# Substitutions in a minibinder against hydrophobic surface binding protein A

The target was hydrophobic surface binding protein A from Aspergillus. Its site was a mostly helical surface where nonpolar side chains lay among polar and charged ones.

Target sequence: MYLLQPFLTFFLLTLTTCTPIPTPRTRDATAVINDLSKITTDLSALTKSIVAYNGGIPAALDIQVKEMVVENDLDQATRDTIAAPPFTVSESAATTTALLGLEPDVKTALVTLVQKKPLVDEARIGAIVRMNLVNLRSRTGSLSTALQNKATAVDKDTLASKTTELNAGFDTAIRVYS

Starting minibinder, 69 residues: SERIEEMKQELRDVKGTMKEVKKETKEEVKENKKAQDKKKLKASEQKLKNIKQYLPNLDEGLEKLDAEE

The two are predicted to dock like this:
């Protein structure tokens, strides 16, 4: 009996005292910038693997793993951006610059996949490449929309314009693999 | 519809391959736990998580191709 009474009192006090003291913003622009940096790194690795692809299914599976990592990175950045408060002017500029910085690797990957279509067709994985392109287009668009909702009006326009350009590149590659 | 059926068959074949890679990755996780190799264990666990998250995307891809017929 006495053991249950101290346990209940301790439990209630623990719940009361475990209330966190004011935490900083859970998902601020620093988290989003870190997520964008991870996308940049993993997209570079994916793009390099696409450039190195010389055919065959084993190499294509290695590329598929990297593509899955980039999809997950895009989803994490989107979630963290949705959870973040509106960006300051400086934060808006930094996140916008980071998204725009993805363009060289995206364009290299897209052009290379188009050039390597004969190798992809020989491996009979064209439908997977098409699905990956559709998914990356969609996830890039979702991330850009989330960033636009947090950015300044000028940076929102910049992000929308760049996303339209990236989508045109994705659509060209998707058409080739359709 | 011939093109769509070809794409559906390619997705089914890749799904089968990814299920086999999932099984192999599960064995890698077991081996890395037994060897107590923390870096390899963390890498193989992340690979397994990524495959598990991707398999439903292949099913969604097949459903979208069915709708295009």
């Amino acid at each position: 009996m006495y053991l249950l009474q101290p346990f209940l009192t301790f439990f209630l006090l623990t719940l009361t005292t475990c209330t966190p003291i004011p935490t900083p913003r859970t998902r601020d622009a620093t988290a989003v910038i870190n997520d964008l940096s991870k996308i940049t790194t993993d997209l570079s690795a994916l793009t390099k693997s696409i450039v190195a692809y010389n055919g065959g299914i084993p190499a294509a599976l290695d590329i598929q793993v990297k593509e899955m990592v980039v999809e997950n990175d895009l989803d994490q950045a989107t979630r963290d951006t949705i959870a973040a408060p509106p960006f300051t002017v400086s934060e808006s500029a930094a996140t916008t610059t980071a998204l725009l910085g993805l363009e060289p690797d995206v364009k290299t990957a897209l052009v290379t996949l188009v050039q390597k279509k004969p190798l992809v067709d020989e491996a009979r994985i064209g439908a997977i490449v098409r699905m990956n392109l559709v998914n990356l287009r969609s996830r890039t668009g979702s991330l850009s929309t989330a960033l636009q909702n947090k950015a300044t009006a000028v940076d929102k326009d910049t992000l929308a314009s760049k996303t339209t350009e990236l989508n045109a590149g994705f659509d060209t590659a998707i058409r080739v693999y359709s | 519809s011939e093109r769509i059926e070809e794409m559906k068959q390619e997705l089914r074949d890749v799904k089968g391959t990814m299920k086999e890679v999932k099984k192999e990755t599960k064995e890698e996780v077991k081996e890395n736990k037994k060897a107590q190799d923390k870096k390899k264990l963390k890498a193989s666990e992340q690979k397994l998580k990524n495959i598990k998250q991707y398999l439903p995307n292949l099913d969604e891809g097949l459903e979208k191709l069915d709708a295009e017929e």

All structures and outcomes described here were computed, not measured. The binder's first helix lay against target Leu61 and the stretch from Arg124 to Ile128, while its second reached target Gln64, Met68, Ile128 and Arg130. Each step made substitutions in the working design, meaning the best binder up to that point, and was compared with it.

Step 1. E10Q altered a first-helix glutamate that rested against target Arg124 and Ala127 and hydrogen-bonded to the backbone of Gly126 and Ala127. The predicted binding call was a loss, and the starting design was kept. The variant could not be placed reliably on the target. Backbone NH groups there probably suit a charged carboxylate better than a neutral amide.

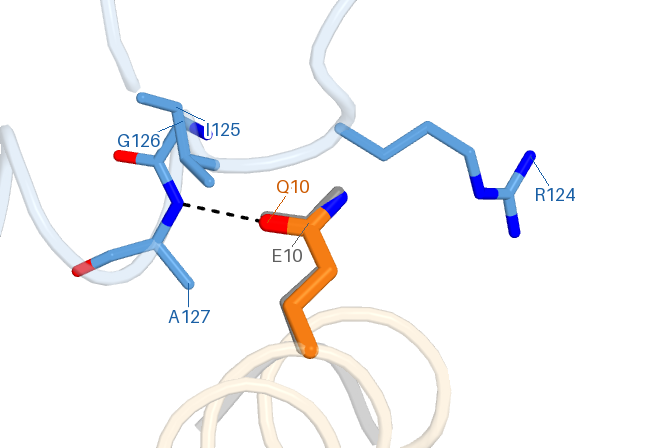
E10Q near target Arg124, Gly126 and Ala127, with the old side chain gray, the new one orange and target residues blue. Dashes in these pictures mark polar contacts in a single prediction; the text goes by what most predictions agree on, which may be fewer bonds.

Step 2. I51E replaced a second-helix isoleucine that had no consistent target contact. Checked in silico, it looked like a downgrade and was set aside. No dependable complex emerged. Target contacts did not explain this, though a charge might disturb packing between the binder's own helices.

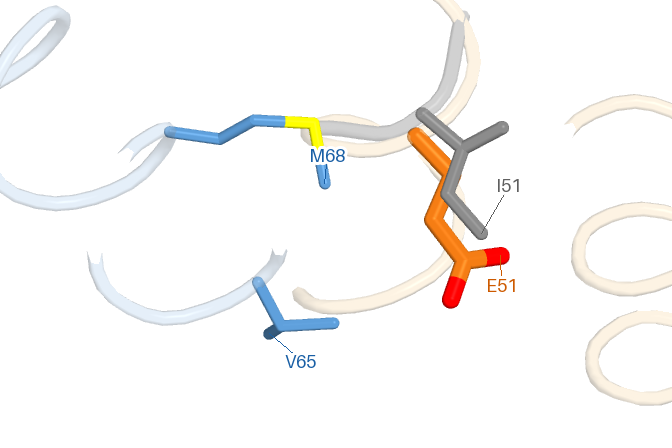
I51E laid onto the earlier design's pose, near target Val65 and Met68.

Step 3. M18K/Q53R/Y54F changed binder Met18, which touched target Leu61; Gln53, which had no regular partner; and Tyr54, which lay against target Gln64 and Met68. Predicted binding worsened, so the starting design remained. The variant's placement was uncertain. A lysine beside nonpolar Leu61 was a plausible cause, but was not tested alone.

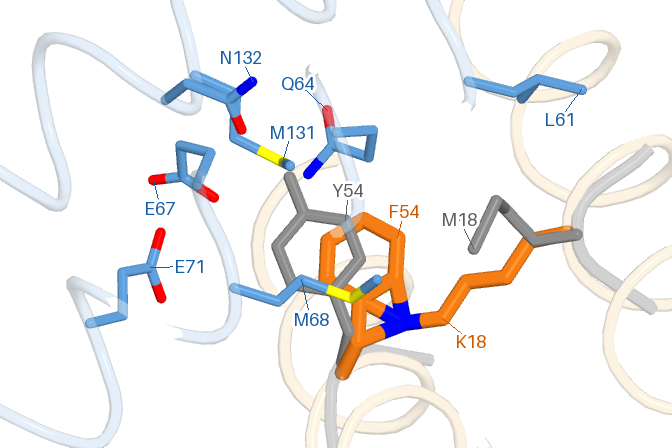
Y54F and M18K laid onto the earlier design's pose, near target Leu61, Gln64 and Met68.

Step 4. N57K replaced a second-helix asparagine that only grazed target Met131. It appeared to leave predicted affinity far higher, and the variant became the working design. Lys57 lay against target Met68 and formed a salt bridge with Glu71. Its long, flexible chain probably supplied both nonpolar contact and a well-placed charge, outweighing any repulsion from nearby target Arg139.

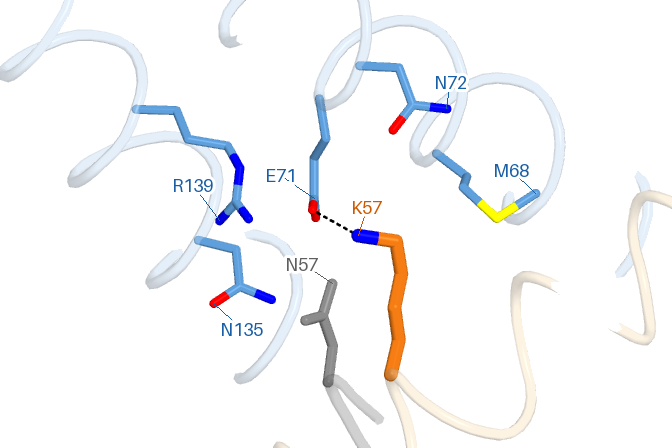
N57K with target Met68, Glu71 and Arg139.

Step 5. V14E/Q53R/K57L changed binder Val14, which touched target Ile128, along with Gln53 and Lys57, both now against target Met68, the lysine also pairing with Glu71. The computed call was a large loss, and none was retained. No credible bound arrangement was found. Placing a charge against Ile128 and removing the salt bridge could each have contributed.

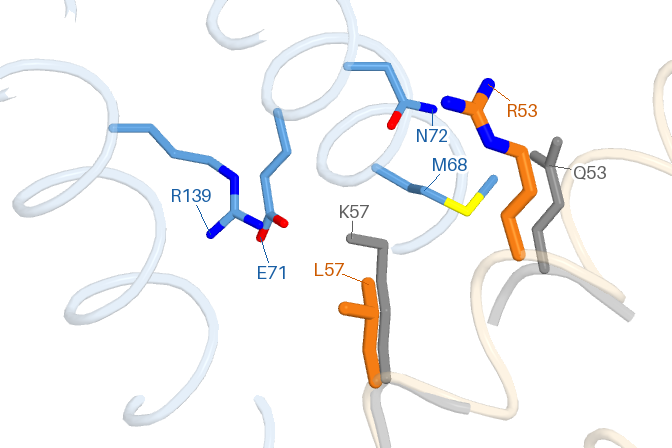
K57L and Q53R with target Met68, Glu71 and Asn72.

Step 6. L11I/M18F/Y54F changed binder Leu11, which contacted target Ala127 and Ile128; Met18, on target Leu61; and Tyr54, on target Gln64 and Met68. In silico the set looked like an upgrade, and all three entered the working design. Those contacts persisted, while Phe18 also reached target Ile57 and Phe54 reached target Ile128. A closer nonpolar fit was the likely reason, although this step could not assign credit.

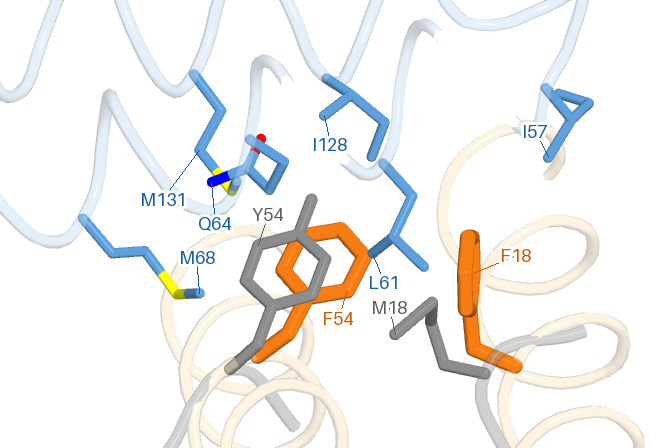
Y54F and M18F with target Ile57, Leu61, Gln64, Met68 and Ile128.

Step 7. Q53V replaced a second-helix glutamine that by then only brushed target Met68. Modelled binding worsened, and Gln53 stayed. Val53 made no lasting target contact, and binder Lys57 sat close to the like charge of target Arg139. That repulsion, or valine's weak preference for helices, may have mattered.

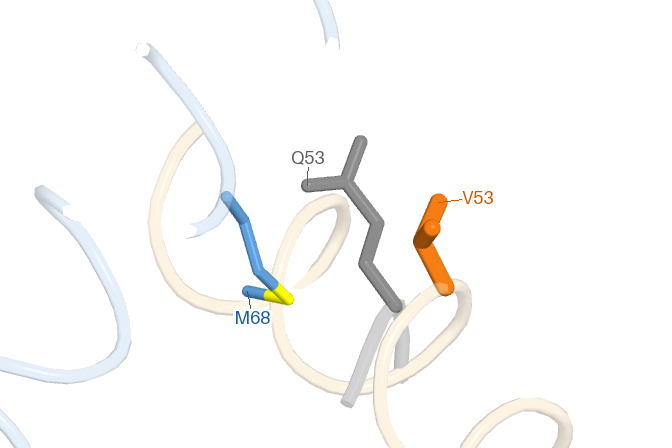
Q53V beside target Met68.

Step 8. Q53Y put an aromatic ring in place of the same glutamine at the edge of target Met68. It seemed to leave predicted affinity lower and was not kept. Tyr53 nevertheless rested on Met68 and hydrogen-bonded to target Asn72, so the contacts did not account for the decline.

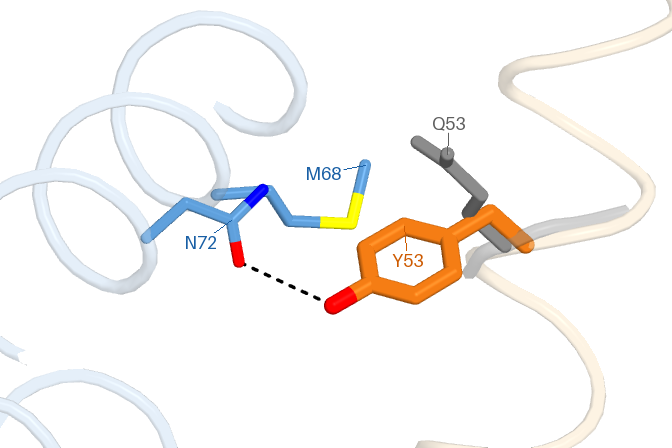
Q53Y with target Met68 and Asn72.

Step 9. E10L/F18E/F54Y changed binder Glu10, bonded to the target backbone at Gly126 and Ala127; Phe18, against target Ile57 and Leu61; and Phe54, against target Gln64, Met68 and Ile128. The predicted call was a large loss, leaving the working design unchanged. The complex was poorly defined. Leucine's side chain cannot accept hydrogen bonds, and glutamate is ill suited to a nonpolar patch, so either could have been responsible.

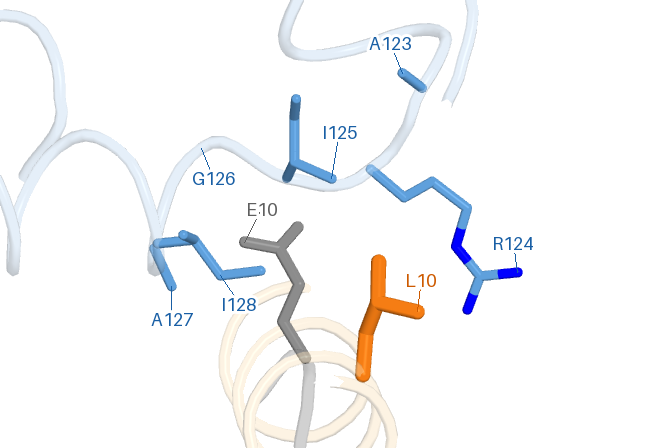
E10L with target Arg124, Gly126, Ala127 and Ile128.

Step 10. R3K/K40G/K57R changed binder Arg3, which hydrogen-bonded to the backbone of target Tyr177 and touched Ser178; Lys40, without a stable target contact; and Lys57, which met target Met68, Glu67 and Glu71. Checked computationally, the set looked like a downgrade and was dropped. Lys3 lost the hydrogen bond and scarcely reached Ser178, and Gly40 stayed off the target. Arg57 kept the lysine's partners, adding contact with target Met131 and a hydrogen bond to Asn132. The lost bond or a glycine-loosened helix might explain the result, but the arginine could not be excluded.

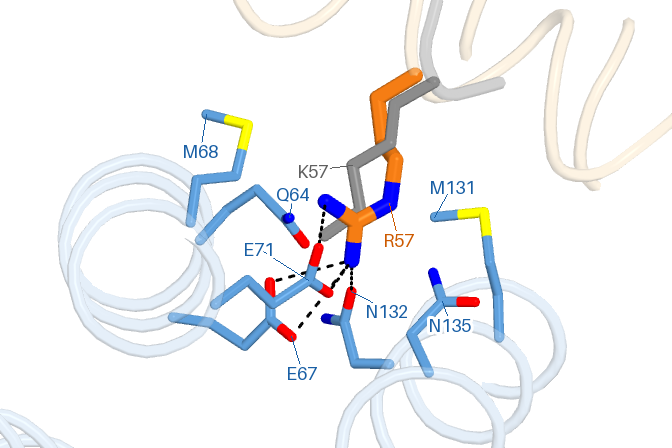
K57R with target Glu67, Met68, Glu71, Met131 and Asn132.

Step 11. E10D/F18M/E68K changed binder Glu10, at the backbone of target Gly126 and Ala127; Phe18, on target Ile57 and Leu61; and Glu68, salt-bridged to target Arg130. Predicted binding worsened greatly, and the set was rejected. Asp10 paired with target Arg124 but lost the backbone bonds, Met18 touched only Leu61, and Lys68 faced the like charge of Arg130. Binder Arg3 also lost its bond to target Tyr177. The shorter acid and the reversed charge were the likeliest causes.

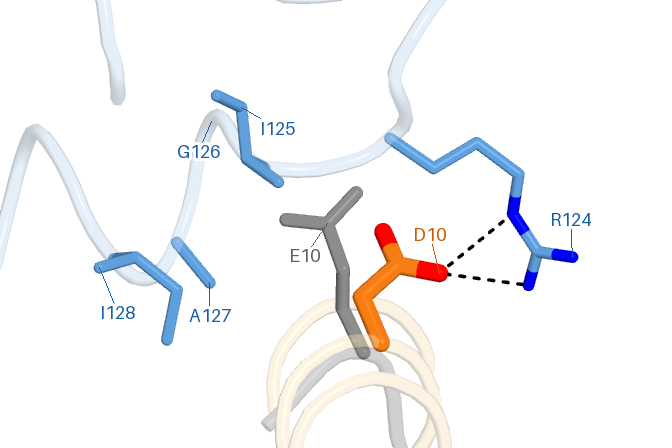
E10D with target Arg124, Gly126 and Ala127.

Step 12. M7I/E10R/K57N changed binder Met7, lying against target Ala127 and Arg130; Glu10, with its backbone hydrogen bonds; and Lys57, paired with target Glu67 and Glu71. Together they appeared to leave modelled affinity far lower, and none was carried forward. The binder had no well-supported position. Arginine at position 10 would be expected to forfeit the bonds and repel target Arg124, while K57N undid the substitution from step 4.

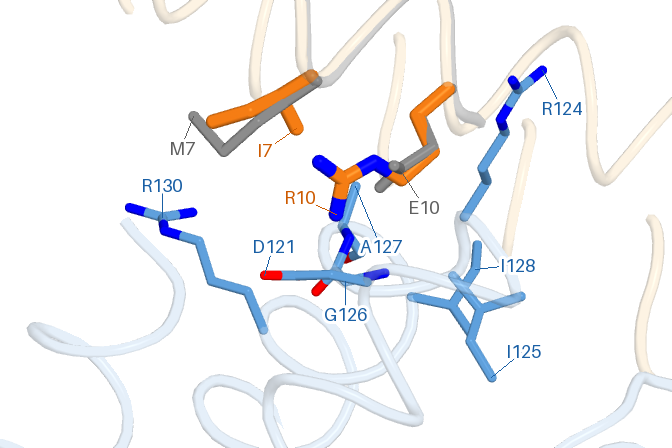
E10R and M7I laid onto the earlier design's pose, near target Arg124, Ala127 and Arg130.

Step 13. F18M returned methionine to the first-helix position where phenylalanine touched target Ile57 and Leu61. The predicted binding call was a gain, and the variant became the working design. Met18 contacted only Leu61, so the contacts offered no clear explanation, though a flexible chain may fit more easily than a ring. The result implied that the benefit in step 6 came from L11I, Y54F or both.

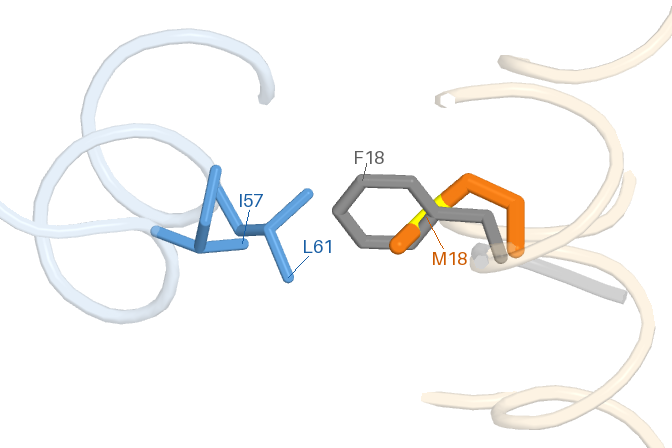
F18M with target Ile57 and Leu61.

Step 14. E10V replaced the glutamate that lay by target Arg124 and bonded to the backbone of Gly126 and Ala127. In silico it looked like a severe downgrade, and Glu10 was retained. No trustworthy placement was obtained. Valine, short and nonpolar, presumably left those backbone groups without a partner.

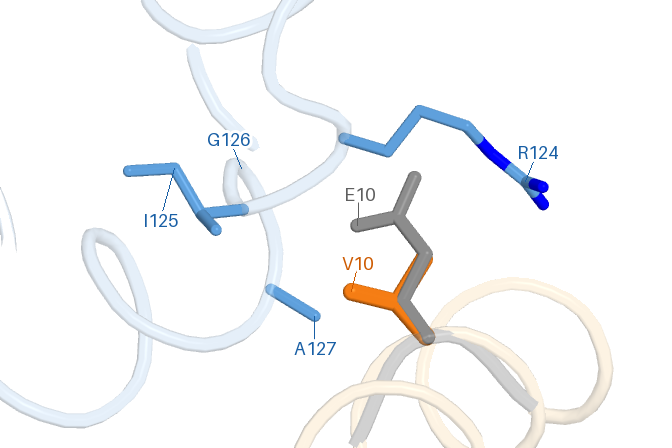
E10V laid onto the earlier design's pose, near target Arg124, Gly126 and Ala127.

Step 15. E10H/I11A/M18E changed the same backbone-bonded glutamate, together with binder Ile11, on target Ala127 and Ile128, and Met18, on target Leu61. Computed binding worsened sharply, and the working design stood. The binding mode was unresolved. Loss of the carboxylate at position 10, a smaller side chain at 11 and a charge beside Leu61 were all plausible causes, but could not be separated.

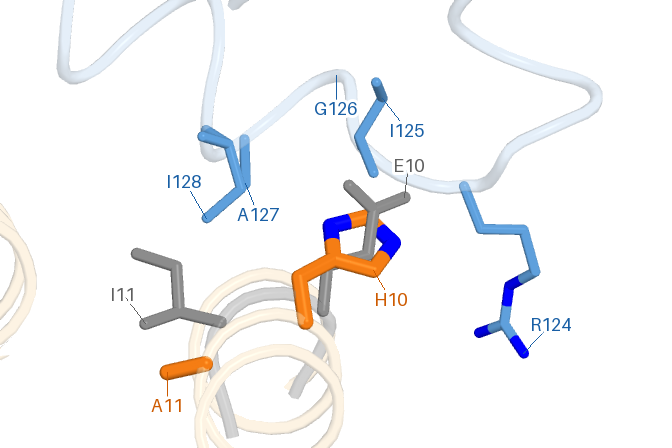
E10H and I11A laid onto the earlier design's pose, near target Arg124, Gly126, Ala127 and Ile128.

Step 16. M7D replaced the first-helix methionine resting against target Ala127 and Arg130. It seemed to leave predicted affinity much lower and was discarded. Asp7 still touched Ala127 and formed a salt bridge with Arg130, but binder Glu68 lost its own bridge to that arginine. Binder Arg3 also lost a hydrogen bond to the backbone of target Ser178, and binder Gln53 left target Met68. The new ion pair probably just displaced an existing one, at the cost of nonpolar contact.

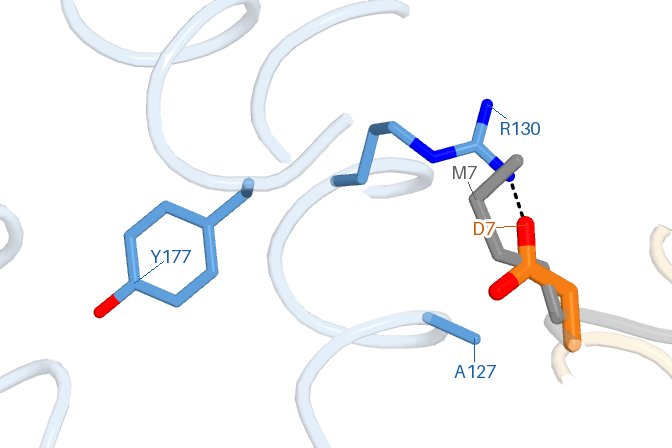
M7D with target Ala127, Arg130 and Tyr177.

Step 17. K57R alone replaced the lysine that lay against target Met68 and paired with Glu71. The modelled call was a loss, and Lys57 was kept. Arg57 held both partners and added target Glu67 and Met131. Binder Gln53 and Phe54 lost contact with target Met68, while Phe54 gained target Leu61 and binder Leu58 gained target Ile128. The bulkier charged group may have shifted the second helix into a less favorable fit.

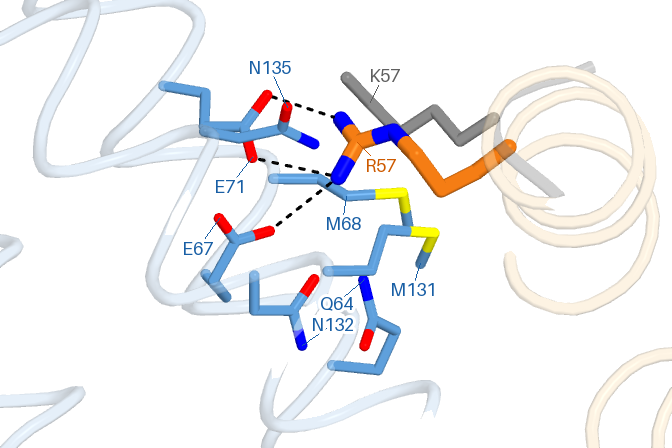
K57R with target Glu67, Met68, Glu71 and Met131.

The best design overall came from step 13 and differed from the start by L11I/Y54F/N57K. Its predicted binding was far better than that of the starting design, and its interface was modelled with confidence.

Final sequence: SERIEEMKQEIRDVKGTMKEVKKETKEEVKENKKAQDKKKLKASEQKLKNIKQFLPKLDEGLEKLDAEE

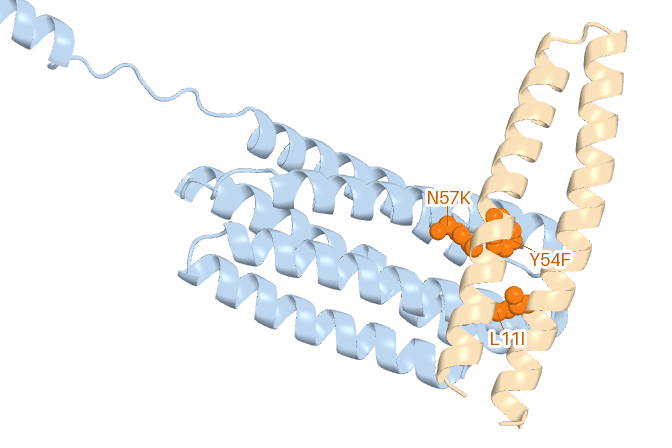
The final complex, with the target pale blue, the binder pale orange and side chains that differ from the start as orange spheres.

On the binder's first helix, the predictions favored glutamate at position 10, apparently for the charge and reach needed at the backbone of target Gly126 and Ala127. Every variant lacking it fared worse. Around it they favored nonpolar side chains: Met7, Ile11 and Val14 over target Ala127 and Ile128, and Met18, in preference to phenylalanine, on target Leu61.

On the second helix, they favored lysine at position 57, against target Met68 and Glu71, over both asparagine and arginine. The best design placed Phe54 among target Gln64, Met68 and Ile128, and kept Gln53 and Ile51. Polar contacts completed its interface, including binder Arg3 with the target's C-terminal backbone and binder Glu68 with target Arg130.

The predictions disfavored acids at binder positions 7 and 51 and, on the weaker evidence of combined substitutions, charges at 14 and 18 or a positive charge at 68. Added contacts alone were a poor guide, since Phe18, Tyr53 and Arg57 each touched more of the target yet lowered predicted affinity.